User: How can a binder cover exposed hydrophobic side chains while accommodating the acidic groups around them? That is the problem at this site on an acyl carrier protein family member from an unclassified Burkholderia.

Target: MENGIAEKNAFVAKVIGILEHIMAHKELDIHIEPDTPLFDSRILDSVTFVEFITALEVELDVSVPDQKMSTQFFATPAHIGEHFGN

Starting minibinder: SKEEIKAKVEEAEKEIKELAAKIKKNLPSGMSMGEIVEYILGVDEQRELFYKLHSLLKEYLKMKKELNQ

Structure prediction before any mutation:
């Protein structure tokens, strides 16, 4: 399906938008790319990780089961797209 | 009841702030952010705080949505 790559890219863009929105509330003007390391950069920390998971579930209607609540599935926006982006 | 939802939103905001502060308190030193998050998820007491915050944030966002309709 030629639209599957476009849909995944659109999902990753929405993921980045949510992350940028969270960072804007913390008064951080940071540029996020699909390969940006989210934990090493401190974009995601113990609290913003929870805020981000919640936003994925509520805004993008994504299911995040407990066993996927780990840093390896959320390492970059591209990883998030691969593991949650249908 | 709009007044009841508004009161619940204000209570949730207070609880969210308190719970977030509790999660950040008493973390081991010398860890990267990824290690801190994995520590929280791996320790029963900390993981329960993480899940409680998650549940509270979901309720909060739903109430905020209803209040803004």
């Amino acid at each position: 399906m030629e639209n599957g790559i476009a849909e995944k890219n659109a999902f990753v863009a929405k993921v980045i938008g949510i992350l940028e929105h969270i960072m804007a509330h913390k008064e951080l003007d940071i540029h996020i790319e699909p390969d940006t390391p989210l934990f090493d950069s401190r974009i995601l920390d113990s609290v913003t990780f929870v805020e981000f998971i919640t936003a994925l579930e509520v805004e993008l209607d994504v299911s995040v089961p407990d066993q996927k609540m780990s840093t390896q599935f959320f390492a970059t926006p591209a990883h998030i797209g691969e593991h949650f982006g249908n | 009841s709009k007044e009841e939802i508004k009161a619940k939103v204000e209570e949730a905001e207070k609880e969210i702030k308190e719970l977030a502060a509790k999660i950040k308190k008493n973390l081991p030193s010398g860890m990267s952010m990824g290690e801190i998050v994995e520590y929280i998820l791996g320790v029963d007491e900390q993981r329960e705080l993480f899940y409680k915050l998650h549940s509270l944030l979901k309720e909060y966002l739903k109430m905020k949505k209803e209040l803004n309709q």

Reply: The binder's helix 3 lies along target V50, T54 and V58, helix 2 meets target F39 and T71, and helix 1 touches target V47. The target's acidic D45, E57 and D66 border this surface. All structures and effects here come from computational predictions of the interface, not from measurements.

User: What does G34→A do?

Reply: It is expected to enhance affinity. In helix 2, glycine only grazes target F39 and T71, whereas alanine rests against both. The methyl group probably fills a small gap and may steady the helix. This variant becomes the template, the design on which further substitutions are made.

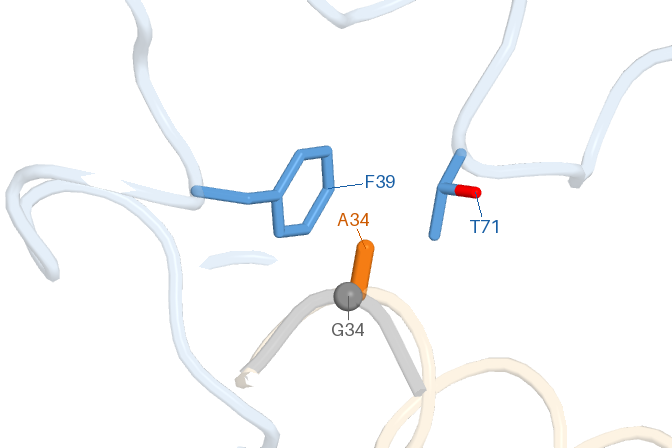
G34→A beside target F39 and T71, with the old side chain gray, the new one orange and target residues blue. Throughout, dashed lines are the polar contacts of just the one model drawn; some don't hold up in repeat predictions, and the text doesn't count them.

User: What about K24→R/M33→F?

Reply: The pair is expected to reduce affinity sharply, so the template stands. In helix 1, arginine keeps the contact with target V47 and forms a salt bridge with D45, but approaches the target's positive K26. In helix 2, phenylalanine trades target F39 for L44, and binder V37 also loses F39. Charge repulsion or the rigid ring could be responsible.

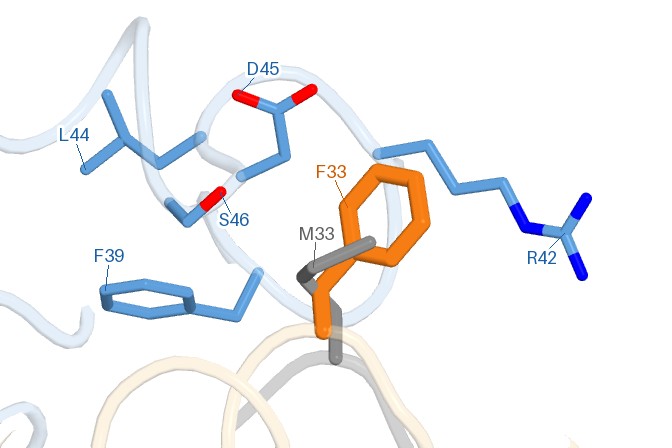
M33→F with target F39, R42, L44 and D45.

User: And L41→M, in helix 2?

Reply: Expected affinity is reduced, and leucine stays. It lightly touches target F49, M69 and S70, while methionine brushes only M69. Binder Y51 also shifts from target M69 to D66. A flexible chain may fill this space less well than a branched one.

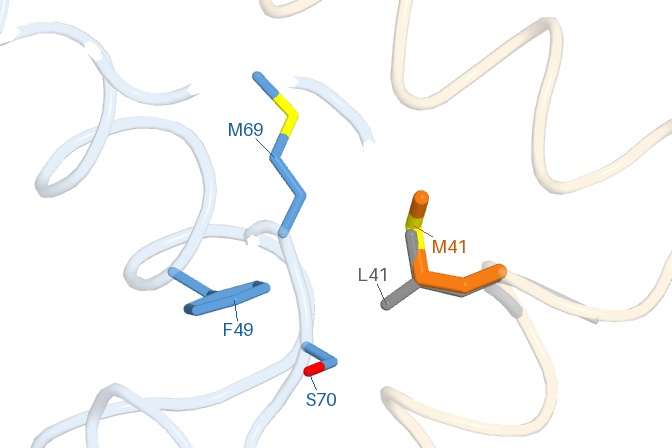
L41→M near target F49, M69 and S70.

User: How does M33→E/K58→Y fare?

Reply: This variant is expected to enhance affinity and becomes the template. In helix 3, tyrosine gives up lysine's salt bridge to target E57 but keeps T54 and adds V58, plausibly covering more nonpolar surface. Glutamate retains target R42 and D45 and loses F39; the positive R42 may offset repulsion from D45. Binder L41 and F50 also settle against target M69. Neither substitution can be credited alone.

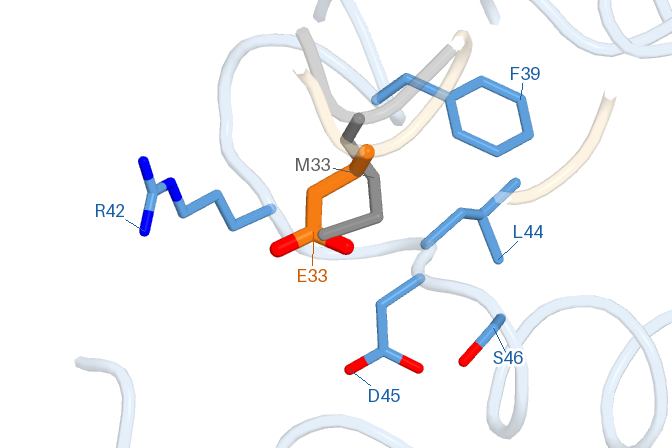
M33→E with target F39, R42 and D45.

User: What happens with K17→D?

Reply: Predicted affinity is essentially unchanged, and the template keeps lysine. Neither side chain at this helix 1 position makes a lasting target contact, which may be why reversing the charge matters little.

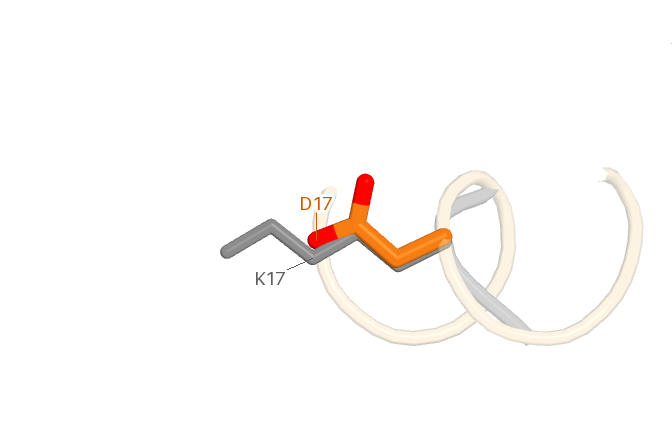
K17→D, with no target residue near enough to draw.

User: And E13→K/V37→I?

Reply: Together they are expected to reduce affinity, so neither is kept. Position 13 in helix 1 has no stable target contact either way. In helix 2, isoleucine adds target F39, D45 and S46 to valine's F49 and T71, while binder F50 loses target M69. The extra bulk may disturb nearby packing, but the charge reversal could also contribute.

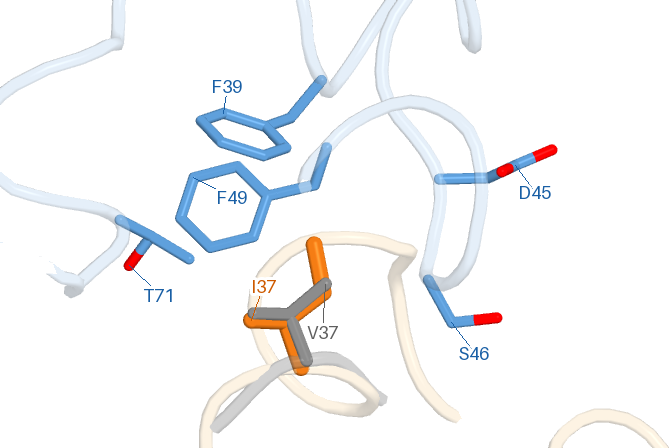
V37→I among target F39, D45, S46, F49 and T71.

User: What does A20→L change?

Reply: Little change in affinity is expected, and alanine remains. Both residues touch target V47 from helix 1. Leucine finds no new partner and binder K24 loses V47, so the larger side chain may merely replace its neighbor's contribution.

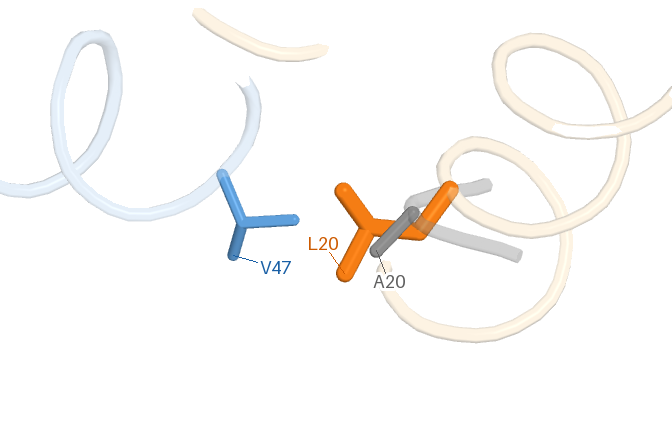
A20→L beside target V47.

User: How about L41→R?

Reply: This substitution is expected to reduce affinity and is dropped. Leucine rests on target M69; arginine also hydrogen-bonds to that residue's backbone and reaches S70. However, binder F50 and Y51 both lose M69. The new bond probably cannot repay disrupted packing and a charge in nonpolar surroundings.

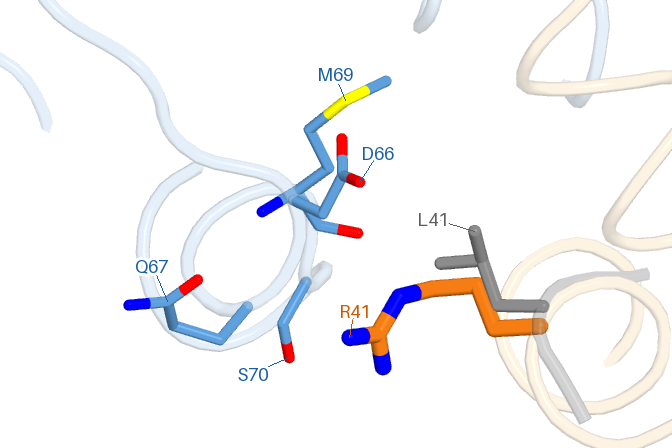
L41→R with target D66, Q67, M69 and S70.

User: And H54→Y, in helix 3?

Reply: Affinity is expected to hold steady, so histidine stays. Tyrosine preserves the hydrogen bond to target E57 and adds contact with I53 and T54, but binder Y58 loses T54. The gain and loss may cancel.

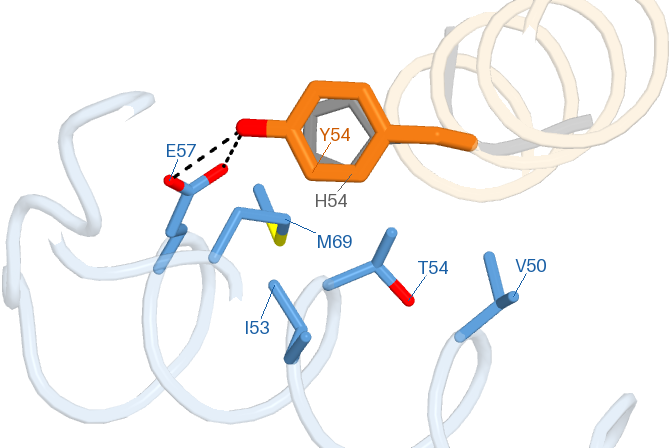
H54→Y near target I53, T54 and E57.

User: What comes of L41→Y?

Reply: A large reduction in affinity is expected, leaving the template as it is. Tyrosine keeps target M69 and gains F49, but binder F50 loses both and binder Y51 loses M69. The ring appears to displace its aromatic neighbors from the target.

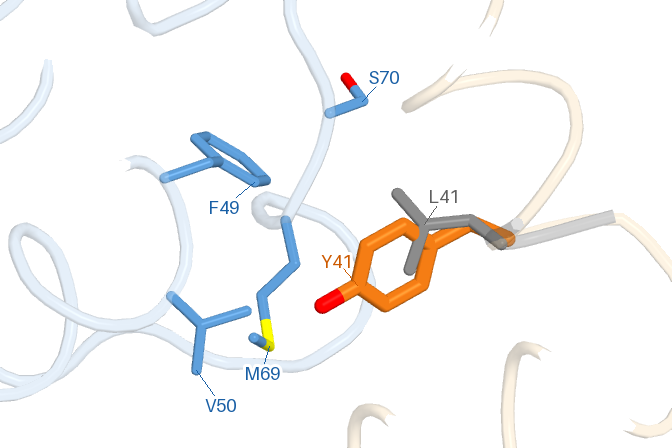
L41→Y with target F49, V50, M69 and S70.

User: What about A34→Q?

Reply: It is expected to leave affinity about the same and is not adopted. Glutamine maintains alanine's contacts with target F39 and T71 and adds a hydrogen bond to T71. That bond may only repay the cost of ordering a polar chain and stripping away its water.

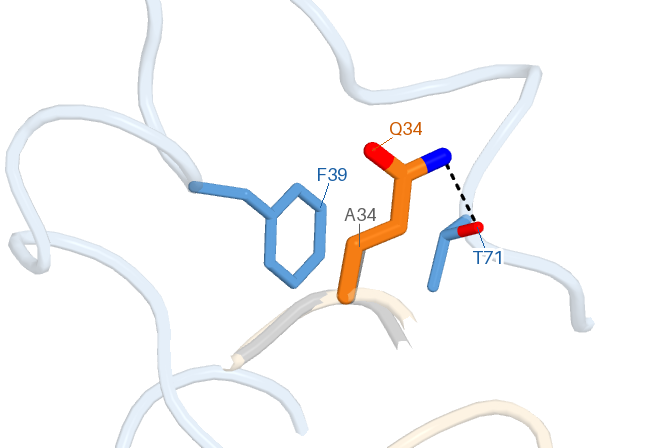
A34→Q beside target F39 and T71.

User: And Y58→F?

Reply: No appreciable change in affinity is predicted, and tyrosine remains. Either ring lies against target T54 and V58, suggesting that the hydroxyl matters little, although binder K65 loses its hydrogen bond to the target's V58 backbone.

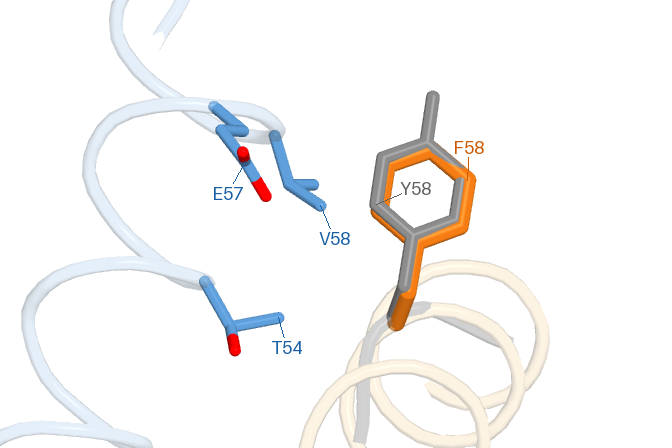
Y58→F near target T54, E57 and V58.

User: How does L41→M/F50→V turn out?

Reply: The combination is expected to reduce affinity and is set aside. In helix 3, binder F50 sits against target F49, V50 and M69, whereas valine scarcely reaches the latter two. Methionine also loosens leucine's contact with M69. Lost hydrophobic packing is a likely cause, but L41→M is unfavorable alone on an earlier template, so valine's share is uncertain.

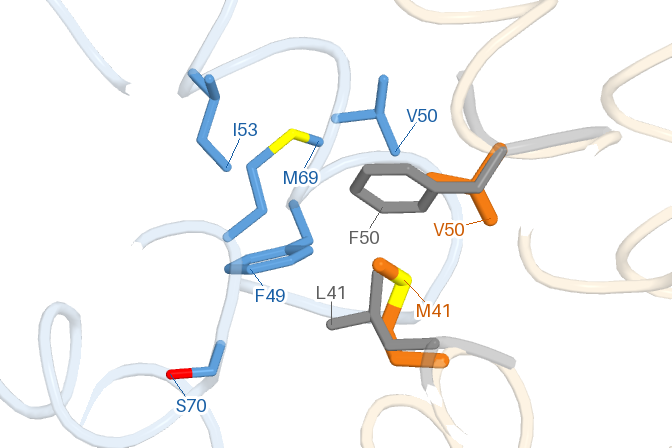
L41→M/F50→V with target F49, V50, I53 and M69.

User: What does L41→W do?

Reply: It is expected to reduce affinity greatly, so leucine is retained. Tryptophan still touches target M69 and hydrogen-bonds to its backbone, yet binder F50 loses target F49 and M69, and binder Y51 loses M69. As with tyrosine, a large ring seems to crowd this cluster.

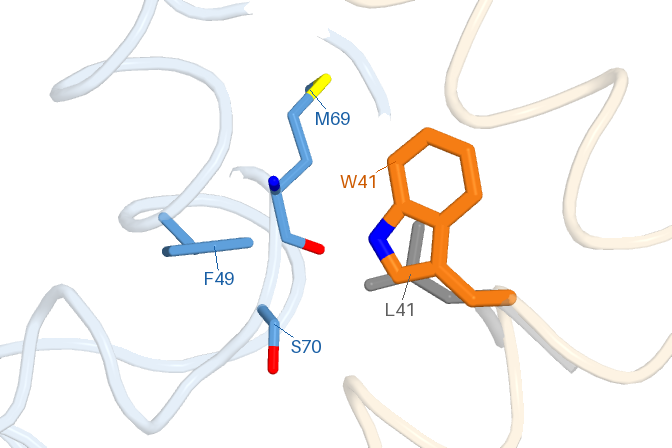
L41→W near target F49, M69 and S70.

User: And A34→L?

Reply: Reduced affinity is expected, and alanine stays. Leucine touches the same target F39 and T71, but binder E38 loses its bond to the T71 backbone, and binder L41 and F50 leave target M69. Since glutamine is tolerated, the trouble may be leucine's bulky branch nearer the backbone rather than size alone.

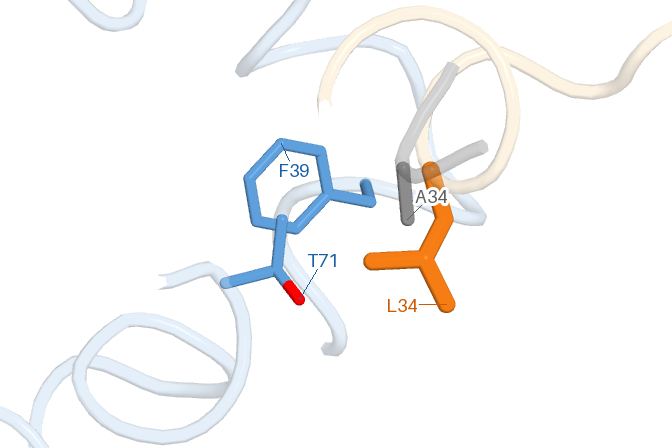
A34→L beside target F39 and T71.

User: What about V37→I/H54→K?

Reply: Expected affinity is comparable to the template's, so neither is carried forward. Isoleucine again adds target F39, D45 and S46. Lysine replaces histidine's hydrogen bond to target E57 with a salt bridge and lies along V50, I53 and M69. Meanwhile, binder K62 and K65 lose target V58. The substitutions could each be neutral or could offset one another.

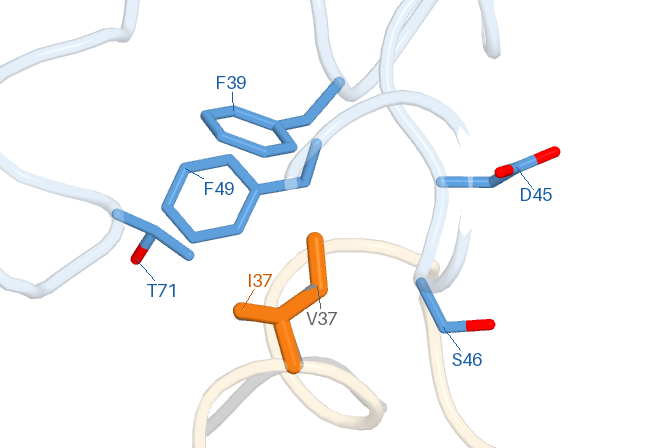
V37→I with target F39, D45, S46, F49 and T71.

User: And E38→N, in helix 2?

Reply: This is expected to reduce affinity, so glutamate remains. Glutamate rests against target T71 and hydrogen-bonds to both its side chain and its backbone. Asparagine keeps only the side-chain bond, probably because it is too short to make both.

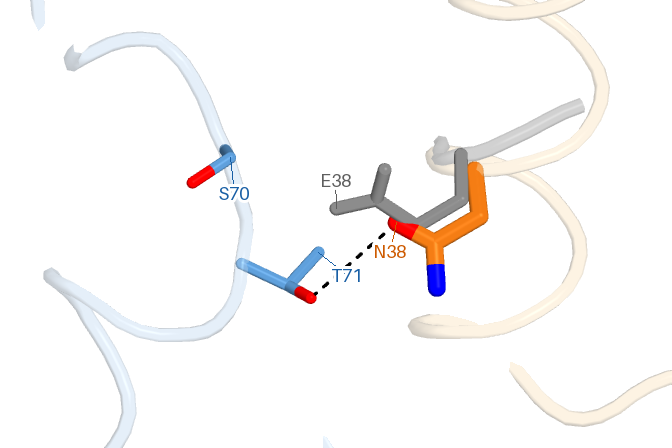
E38→N near target S70 and T71.

User: Which design comes out best, and what does this target want from a binder?

Reply: The best carries G34→A and M33→E/K58→Y, which together are expected to enhance affinity greatly over the start. Its interface is predicted with confidence.

Final sequence: SKEEIKAKVEEAEKEIKELAAKIKKNLPSGMSEAEIVEYILGVDEQRELFYKLHSLLYEYLKMKKELNQ

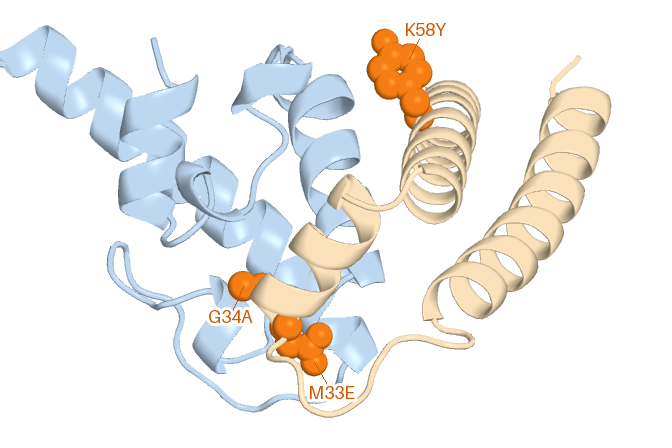
The final complex, with the target pale blue, the binder pale orange and the side chains from M33→E/G34→A/K58→Y as orange spheres.

The predictions favor a hydrophobic face on helix 3: binder F50 against target F49, V50 and M69, leucines at 53, 57 and 61 along the target helix, and an aromatic ring at 58 over target T54 and V58. Position 54 accommodates several side chains able to bond with target E57.

On helix 2, they favor alanine at 34 against target F39 and T71, with glutamine tolerated, glutamate at 38 reaching the T71 backbone, and leucine at 41 beside target M69. Glutamate at 33 is supported only in combination with K58→Y.

They disfavor leucine at 34, asparagine at 38, the K24→R/M33→F pair and every replacement tried at 41, especially large rings. Added contacts or hydrogen bonds appear to be a poor trade when they pull binder F50 away from target M69.